# Editing a minibinder against Coq4

The surface this binder covers is a helical face of Coq4, a coenzyme Q (ubiquinone) biosynthesis protein from Cyanobacteriota. Aromatic and aliphatic side chains make up much of it, interspersed with polar and positively charged ones. The binder has 72 residues and meets it mainly through its second and third helices.

Target sequence: MSKNNILHYTNKNTTQTLREGLEEYYAKNPFISDPKKLAPEFAKIMLAHDVSHVVYGCDTGMYDELKLLPLIWWTSSYKFRDHLRTLNDPIIGSAVSIMYNDLVKQHGKVWLYSSIFFTLPKLLPELILIWLKARKHKRFFPFLEFEPLLAHSLLKIRQEFELMPFIKPNKP

Starting binder sequence: SEEEKSNEAFTEFAEKTIDSLGELAKRRGANMDVISDLRQVFRDIKEKQGLTPDNKIHIKLLFLLALFEIYQ

All structures and binding effects here are predicted, and none has been measured in an experiment. Each variant is compared with the parent, meaning the best design up to that point.

## 1. A66W

Binder A66, in helix 3, rests against target F80. What happens when it becomes tryptophan?

The variant ranks far lower, and alanine stays. No reliable bound structure emerges, but the likely problem is too little room for a large ring.

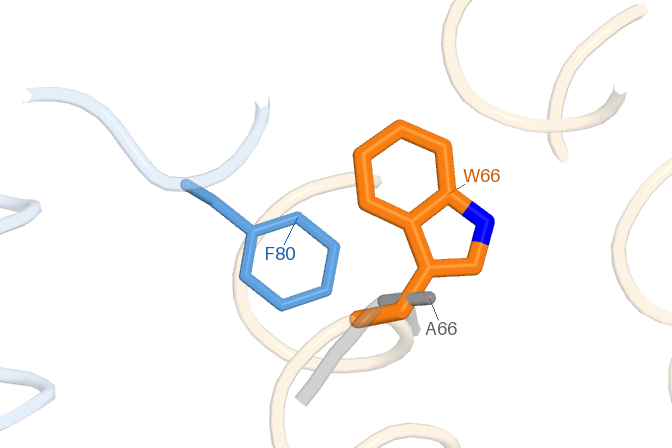
A66W beside target F80, with the old side chain gray, the new one orange and the target's residues blue. Only one of the repeated predictions is pictured each time, with dashes for its possible hydrogen bonds; the discussion ignores those that don't recur across predictions.

## 2. D37L

In helix 2, binder D37 forms a salt bridge with target R81, touches L84 and has a backbone hydrogen bond with N88. How does leucine compare?

It ranks about the same and is not kept. Leucine lies against target R81, L84 and R85, so added packing may offset the lost polar bonds.

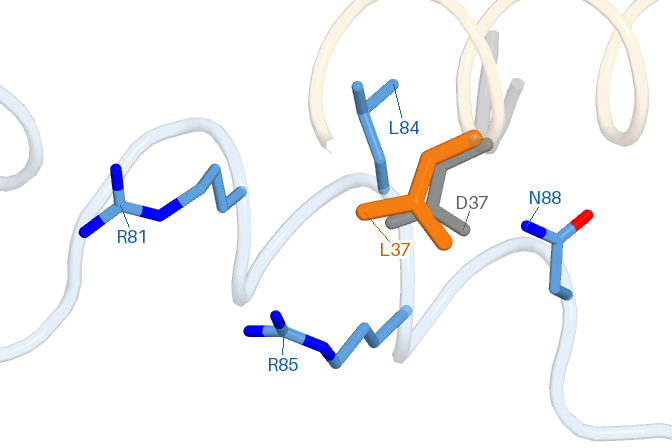
D37L with target R81, L84, R85 and N88.

## 3. V41S

Binder V41 sits against target L84 and L87, with a backbone hydrogen bond to N88. What does serine do here?

The edit is expected to hurt, so valine remains. The variant's placement is uncertain, though a small hydroxyl side chain is probably a poor partner for leucines.

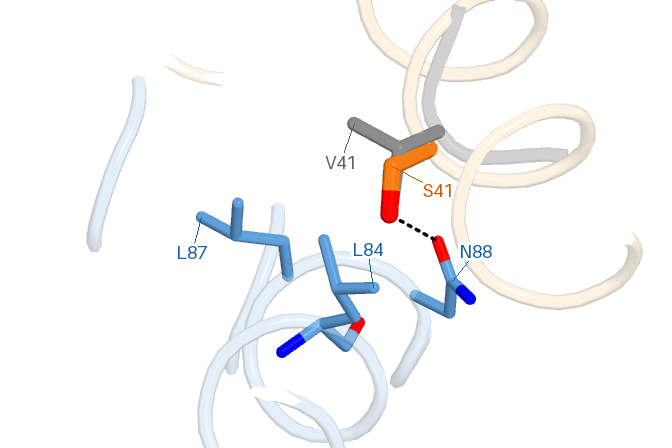
V41S with target L84, L87 and N88.

## 4. D54E

Early in helix 3, binder D54 touches target Y100 and hydrogen-bonds to Y113. Does lengthening the acid matter?

The edit is computed to be favorable and joins the parent. Glutamate packs against target Y100, K109 and Y113, hydrogen-bonds to Y113 and forms a salt bridge with K109. Its extra methylene plausibly offers more surface for packing.

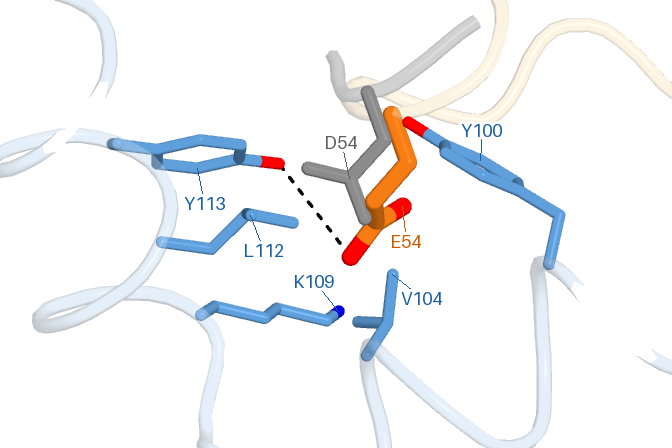
D54E among target Y100, V104, K109, L112 and Y113.

## 5. F68Y

Binder F68 nestles among target W74, L124, I128 and W131, with a backbone hydrogen bond to W131. What if its ring gains a hydroxyl?

The ranking falls sharply, and phenylalanine is retained. No dependable complex is predicted. Burying a hydroxyl in this hydrophobic pocket may be costly.

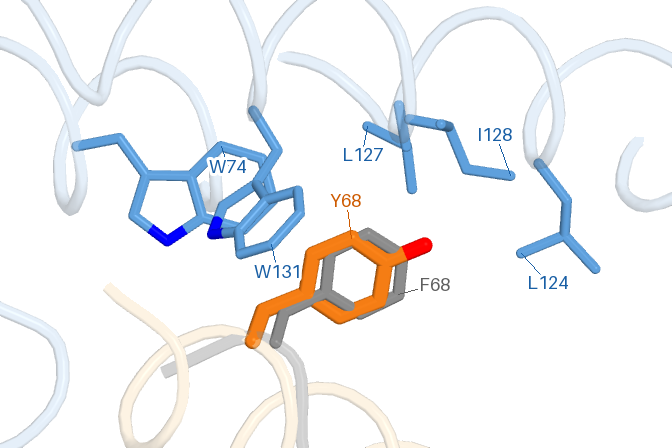
F68Y among target W74, L124, L127, I128 and W131.

## 6. N31D

Binder N31, in the loop before helix 2, only grazes target R81. What comes of giving it a negative charge?

This is expected to help greatly, and the variant becomes the parent. D31 forms a salt bridge with target R81, joining binder D33 and D37 around that arginine. The attraction apparently outweighs binder E54's loss of contact with target Y113.

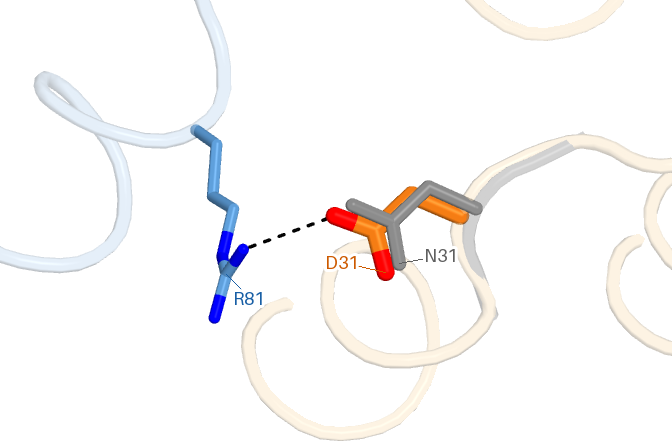
N31D beside target R81.

## 7. E69I

Binder E69 hydrogen-bonds to target W74 and leans on F80. How does isoleucine fare?

It ranks far below the parent and is dropped. The model cannot place this variant with confidence. Isoleucine's side chain cannot hydrogen-bond, and its branched shape may also fit poorly.

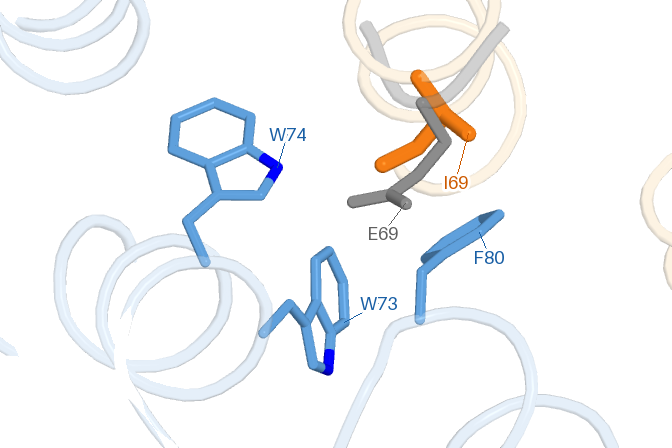
E69I with target W73, W74 and F80.

## 8. E69S

What if the same glutamate, next to target W74 and F80, becomes serine?

The edit is computed to be unfavorable, so E69 stays. Serine keeps both contacts, but its neighbors shift: binder L62 trades target L87 for F80 and L84, and binder L65 leaves F80. The hydrogen bond alone seems insufficient, and glutamate's length or charge may also count.

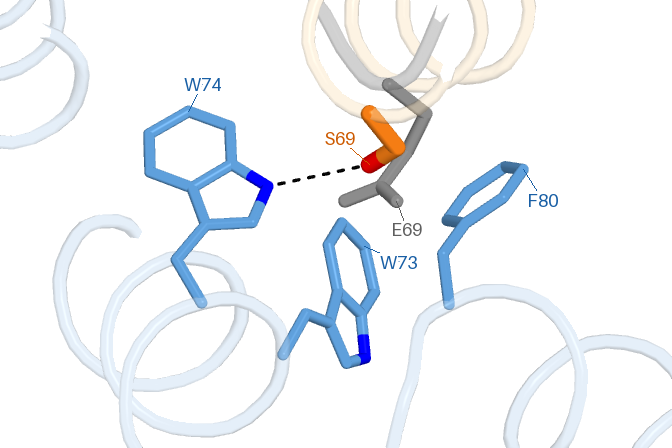
E69S with target W73, W74 and F80.

## 9. D37Y

Binder D37 still pairs with target R81 and contacts L84 and N88. What is the effect of an aromatic ring here?

The variant ranks lower and is set aside. Tyrosine lies along target R81, L84 and R85 without the salt bridge, and binder V34 loses touch with R81. Since leucine gives up the same bridge at no evident cost, the ring's bulk is the likelier cause.

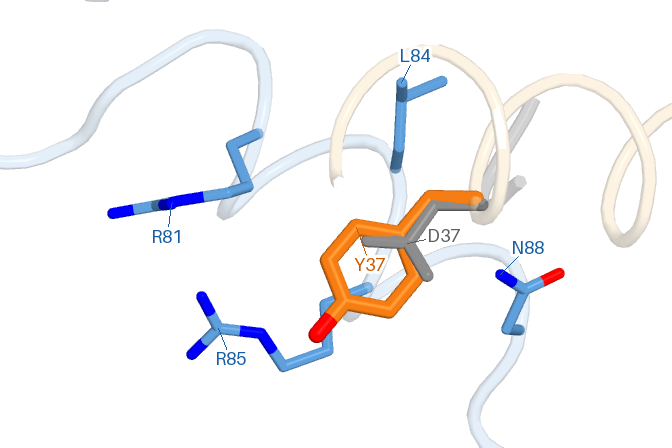
D37Y with target R81, L84, R85 and N88.

## 10. Q49F

Binder Q49, late in helix 2, hydrogen-bonds to target S97. How does phenylalanine do in its place?

It is expected to hurt badly, and glutamine remains. The ring touches S97 but makes no hydrogen bond. A large nonpolar group may suit this polar spot poorly, though the contacts do not fully explain so large a drop.

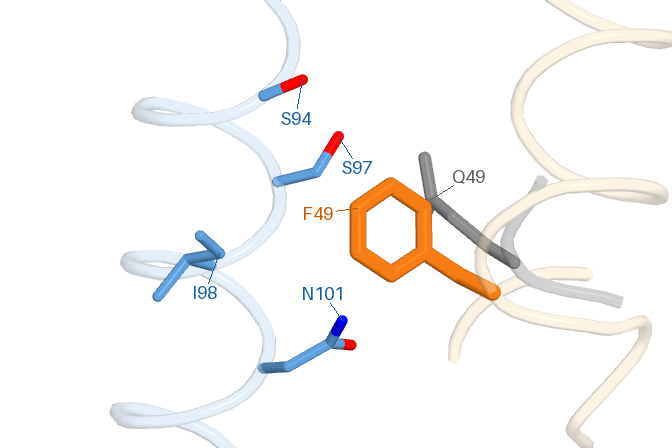
Q49F near target S94, S97, I98 and N101.

## 11. E54L

Binder E54 now lies against target Y100, V104 and K109, with a backbone hydrogen bond to Y100. What happens when leucine replaces it?

The ranking is essentially unchanged, and the parent keeps glutamate. Leucine turns to target L112 and Y113, while binder Q49 loses its bond to target S97. This suggests that packing can serve as well as charge at position 54.

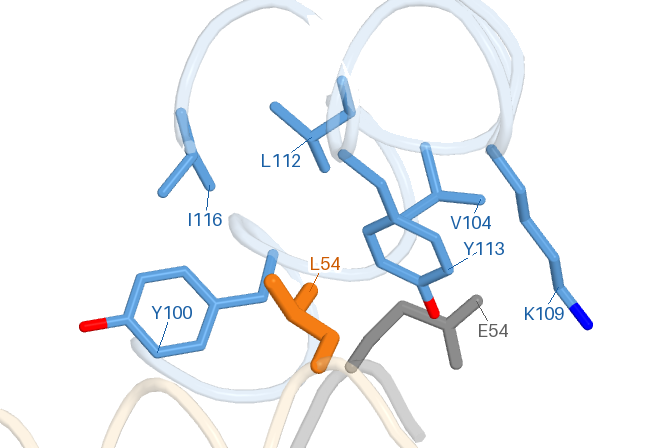
E54L among target Y100, V104, K109, L112, Y113 and I116.

## 12. A66K

Binder A66 faces target F80. What does a long, flexible lysine do there?

It is computed to be strongly unfavorable and is discarded. No trustworthy bound structure results. Because lysine and tryptophan differ so much chemically, their shared problem is probably size.

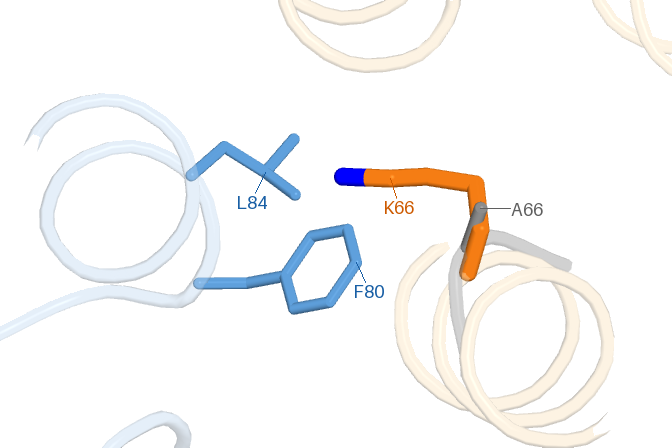
A66K, laid onto the parent's pose, with target F80 and L84.

## 13. D44N

Binder D44, in helix 2, makes only glancing contact with target N88. Does swapping the acid for an amide change anything?

The variant ranks higher and takes over as parent. N44 hydrogen-bonds to target N88, binder V41 now packs against N88 too, and binder E54 regains a hydrogen bond to target Y113. An amide can both donate and accept hydrogen bonds, which may make it a better match for asparagine.

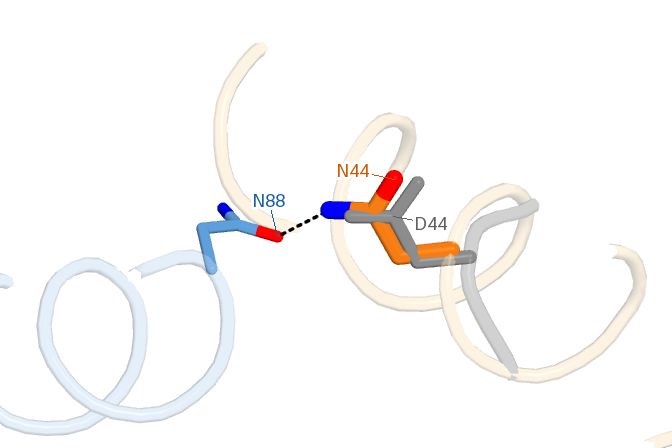
D44N beside target N88.

## 14. D37E

What if binder D37, which contacts target R81, L84 and N88, keeps its charge but grows longer?

The predicted effect is neutral, so aspartate stays. Glutamate moves the salt bridge from target R81 to R85 and adds a hydrogen bond to N88, in what seems an even exchange.

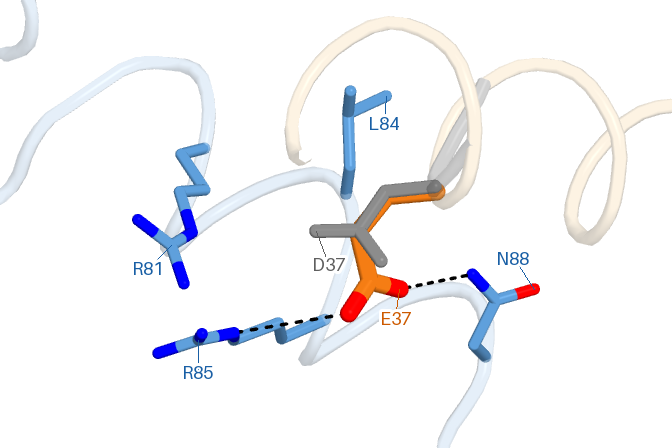
D37E with target R81, L84, R85 and N88.

## 15. H58E

Binder H58, in helix 3, just brushes target L87. How does glutamate compare?

The edit is expected to hurt and is not carried forward. E58 finds no lasting partner on the target, and binder L62 loses contact with target L87. A charge may be unwelcome beside this hydrophobic patch.

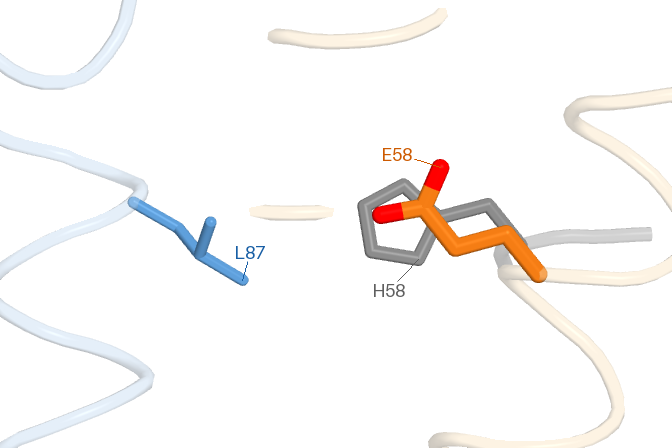
H58E near target L87.

## 16. D33E

Binder D33 lies against target R81 and forms a salt bridge with it. What does an extra methylene do?

The variant ranks about level with the parent, which stays as it is. Glutamate makes the same contacts, so either acid appears able to reach the arginine.

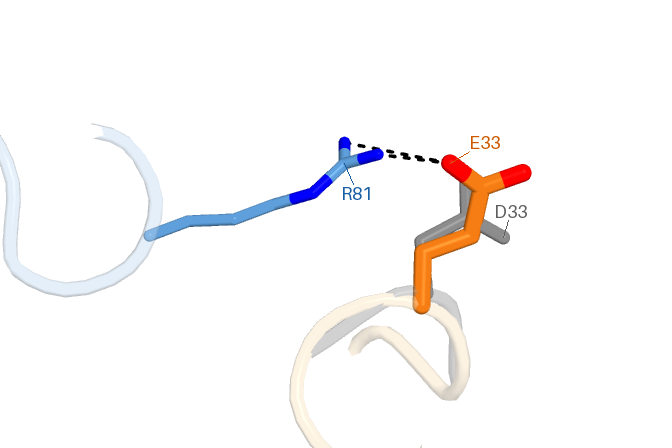
D33E beside target R81.

## 17. L65F

Binder L65, in helix 3, touches target W73 and F80. What follows from making it phenylalanine?

The edit is computed to be favorable and enters the parent. F65 keeps those contacts and extends to target P70 and L127, although binder E54's hydrogen bond to target Y113 is lost. The larger ring probably fills this hydrophobic hollow more completely.

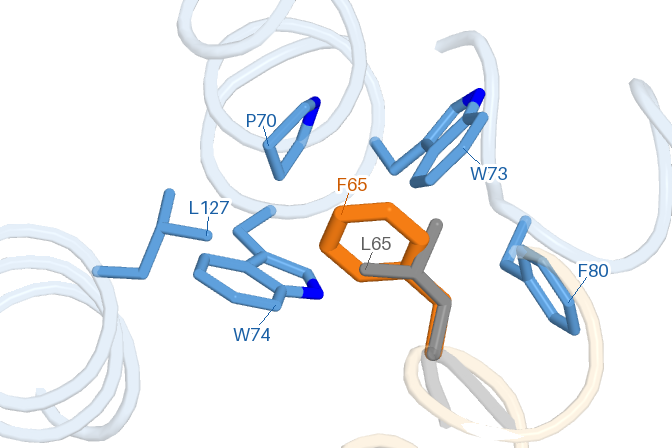
L65F among target P70, W73, W74, F80 and L127.

## 18. F68R

Binder F68 is surrounded by target W74, L124, I128 and W131. How does arginine fare there?

It ranks lower, so phenylalanine stays. Arginine still meets the target's tryptophans but loses L124 and I128. Its charged end can stack on aromatic rings, yet is presumably a poor match for the aliphatic side of the pocket.

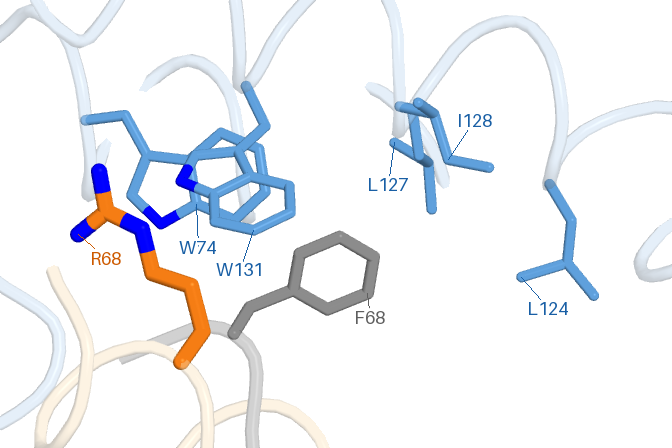
F68R among target W74, L124, L127, I128 and W131.

## Which design ranks highest?

The best design carries N31D/D44N/D54E/L65F. It ranks far above the start, and its interface is predicted with confidence.

Final binder sequence: SEEEKSNEAFTEFAEKTIDSLGELAKRRGADMDVISDLRQVFRNIKEKQGLTPENKIHIKLLFLFALFEIYQ

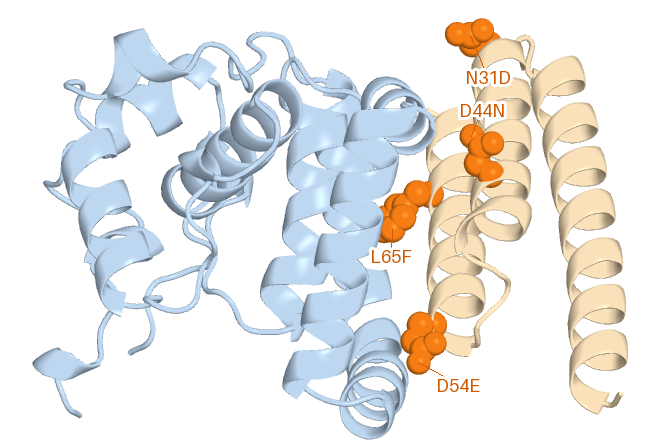
The whole final complex, with the target pale blue, the binder pale orange and the side chains of N31D/D44N/D54E/L65F as orange spheres.

## What does this target want from a binder?

The predictions favor a closely fitted hydrophobic center. On binder helix 3, that means phenylalanine at 65 against target P70, W73, F80 and L127, and phenylalanine at 68 against target W74, L124, I128 and W131. Binder position 66 does best as a small alanine facing target F80, and 69 as a glutamate bonded to target W74. On helix 2, valine at 41 covers target L84 and L87.

Around this center, they favor matched polar groups: acids at binder 31 and 33 for target R81, asparagine at 44 for target N88, and glutamine at 49 for target S97. Other binder positions allow more choice. Glutamate and leucine rank alike at 54, where aspartate ranks below glutamate, and 37 accepts aspartate, glutamate or leucine.

The predictions argue against large side chains at binder 66, a hydroxyl or positive charge at 68, isoleucine or serine at 69, serine at 41, glutamate at 58, and aromatic rings at 37 or 49.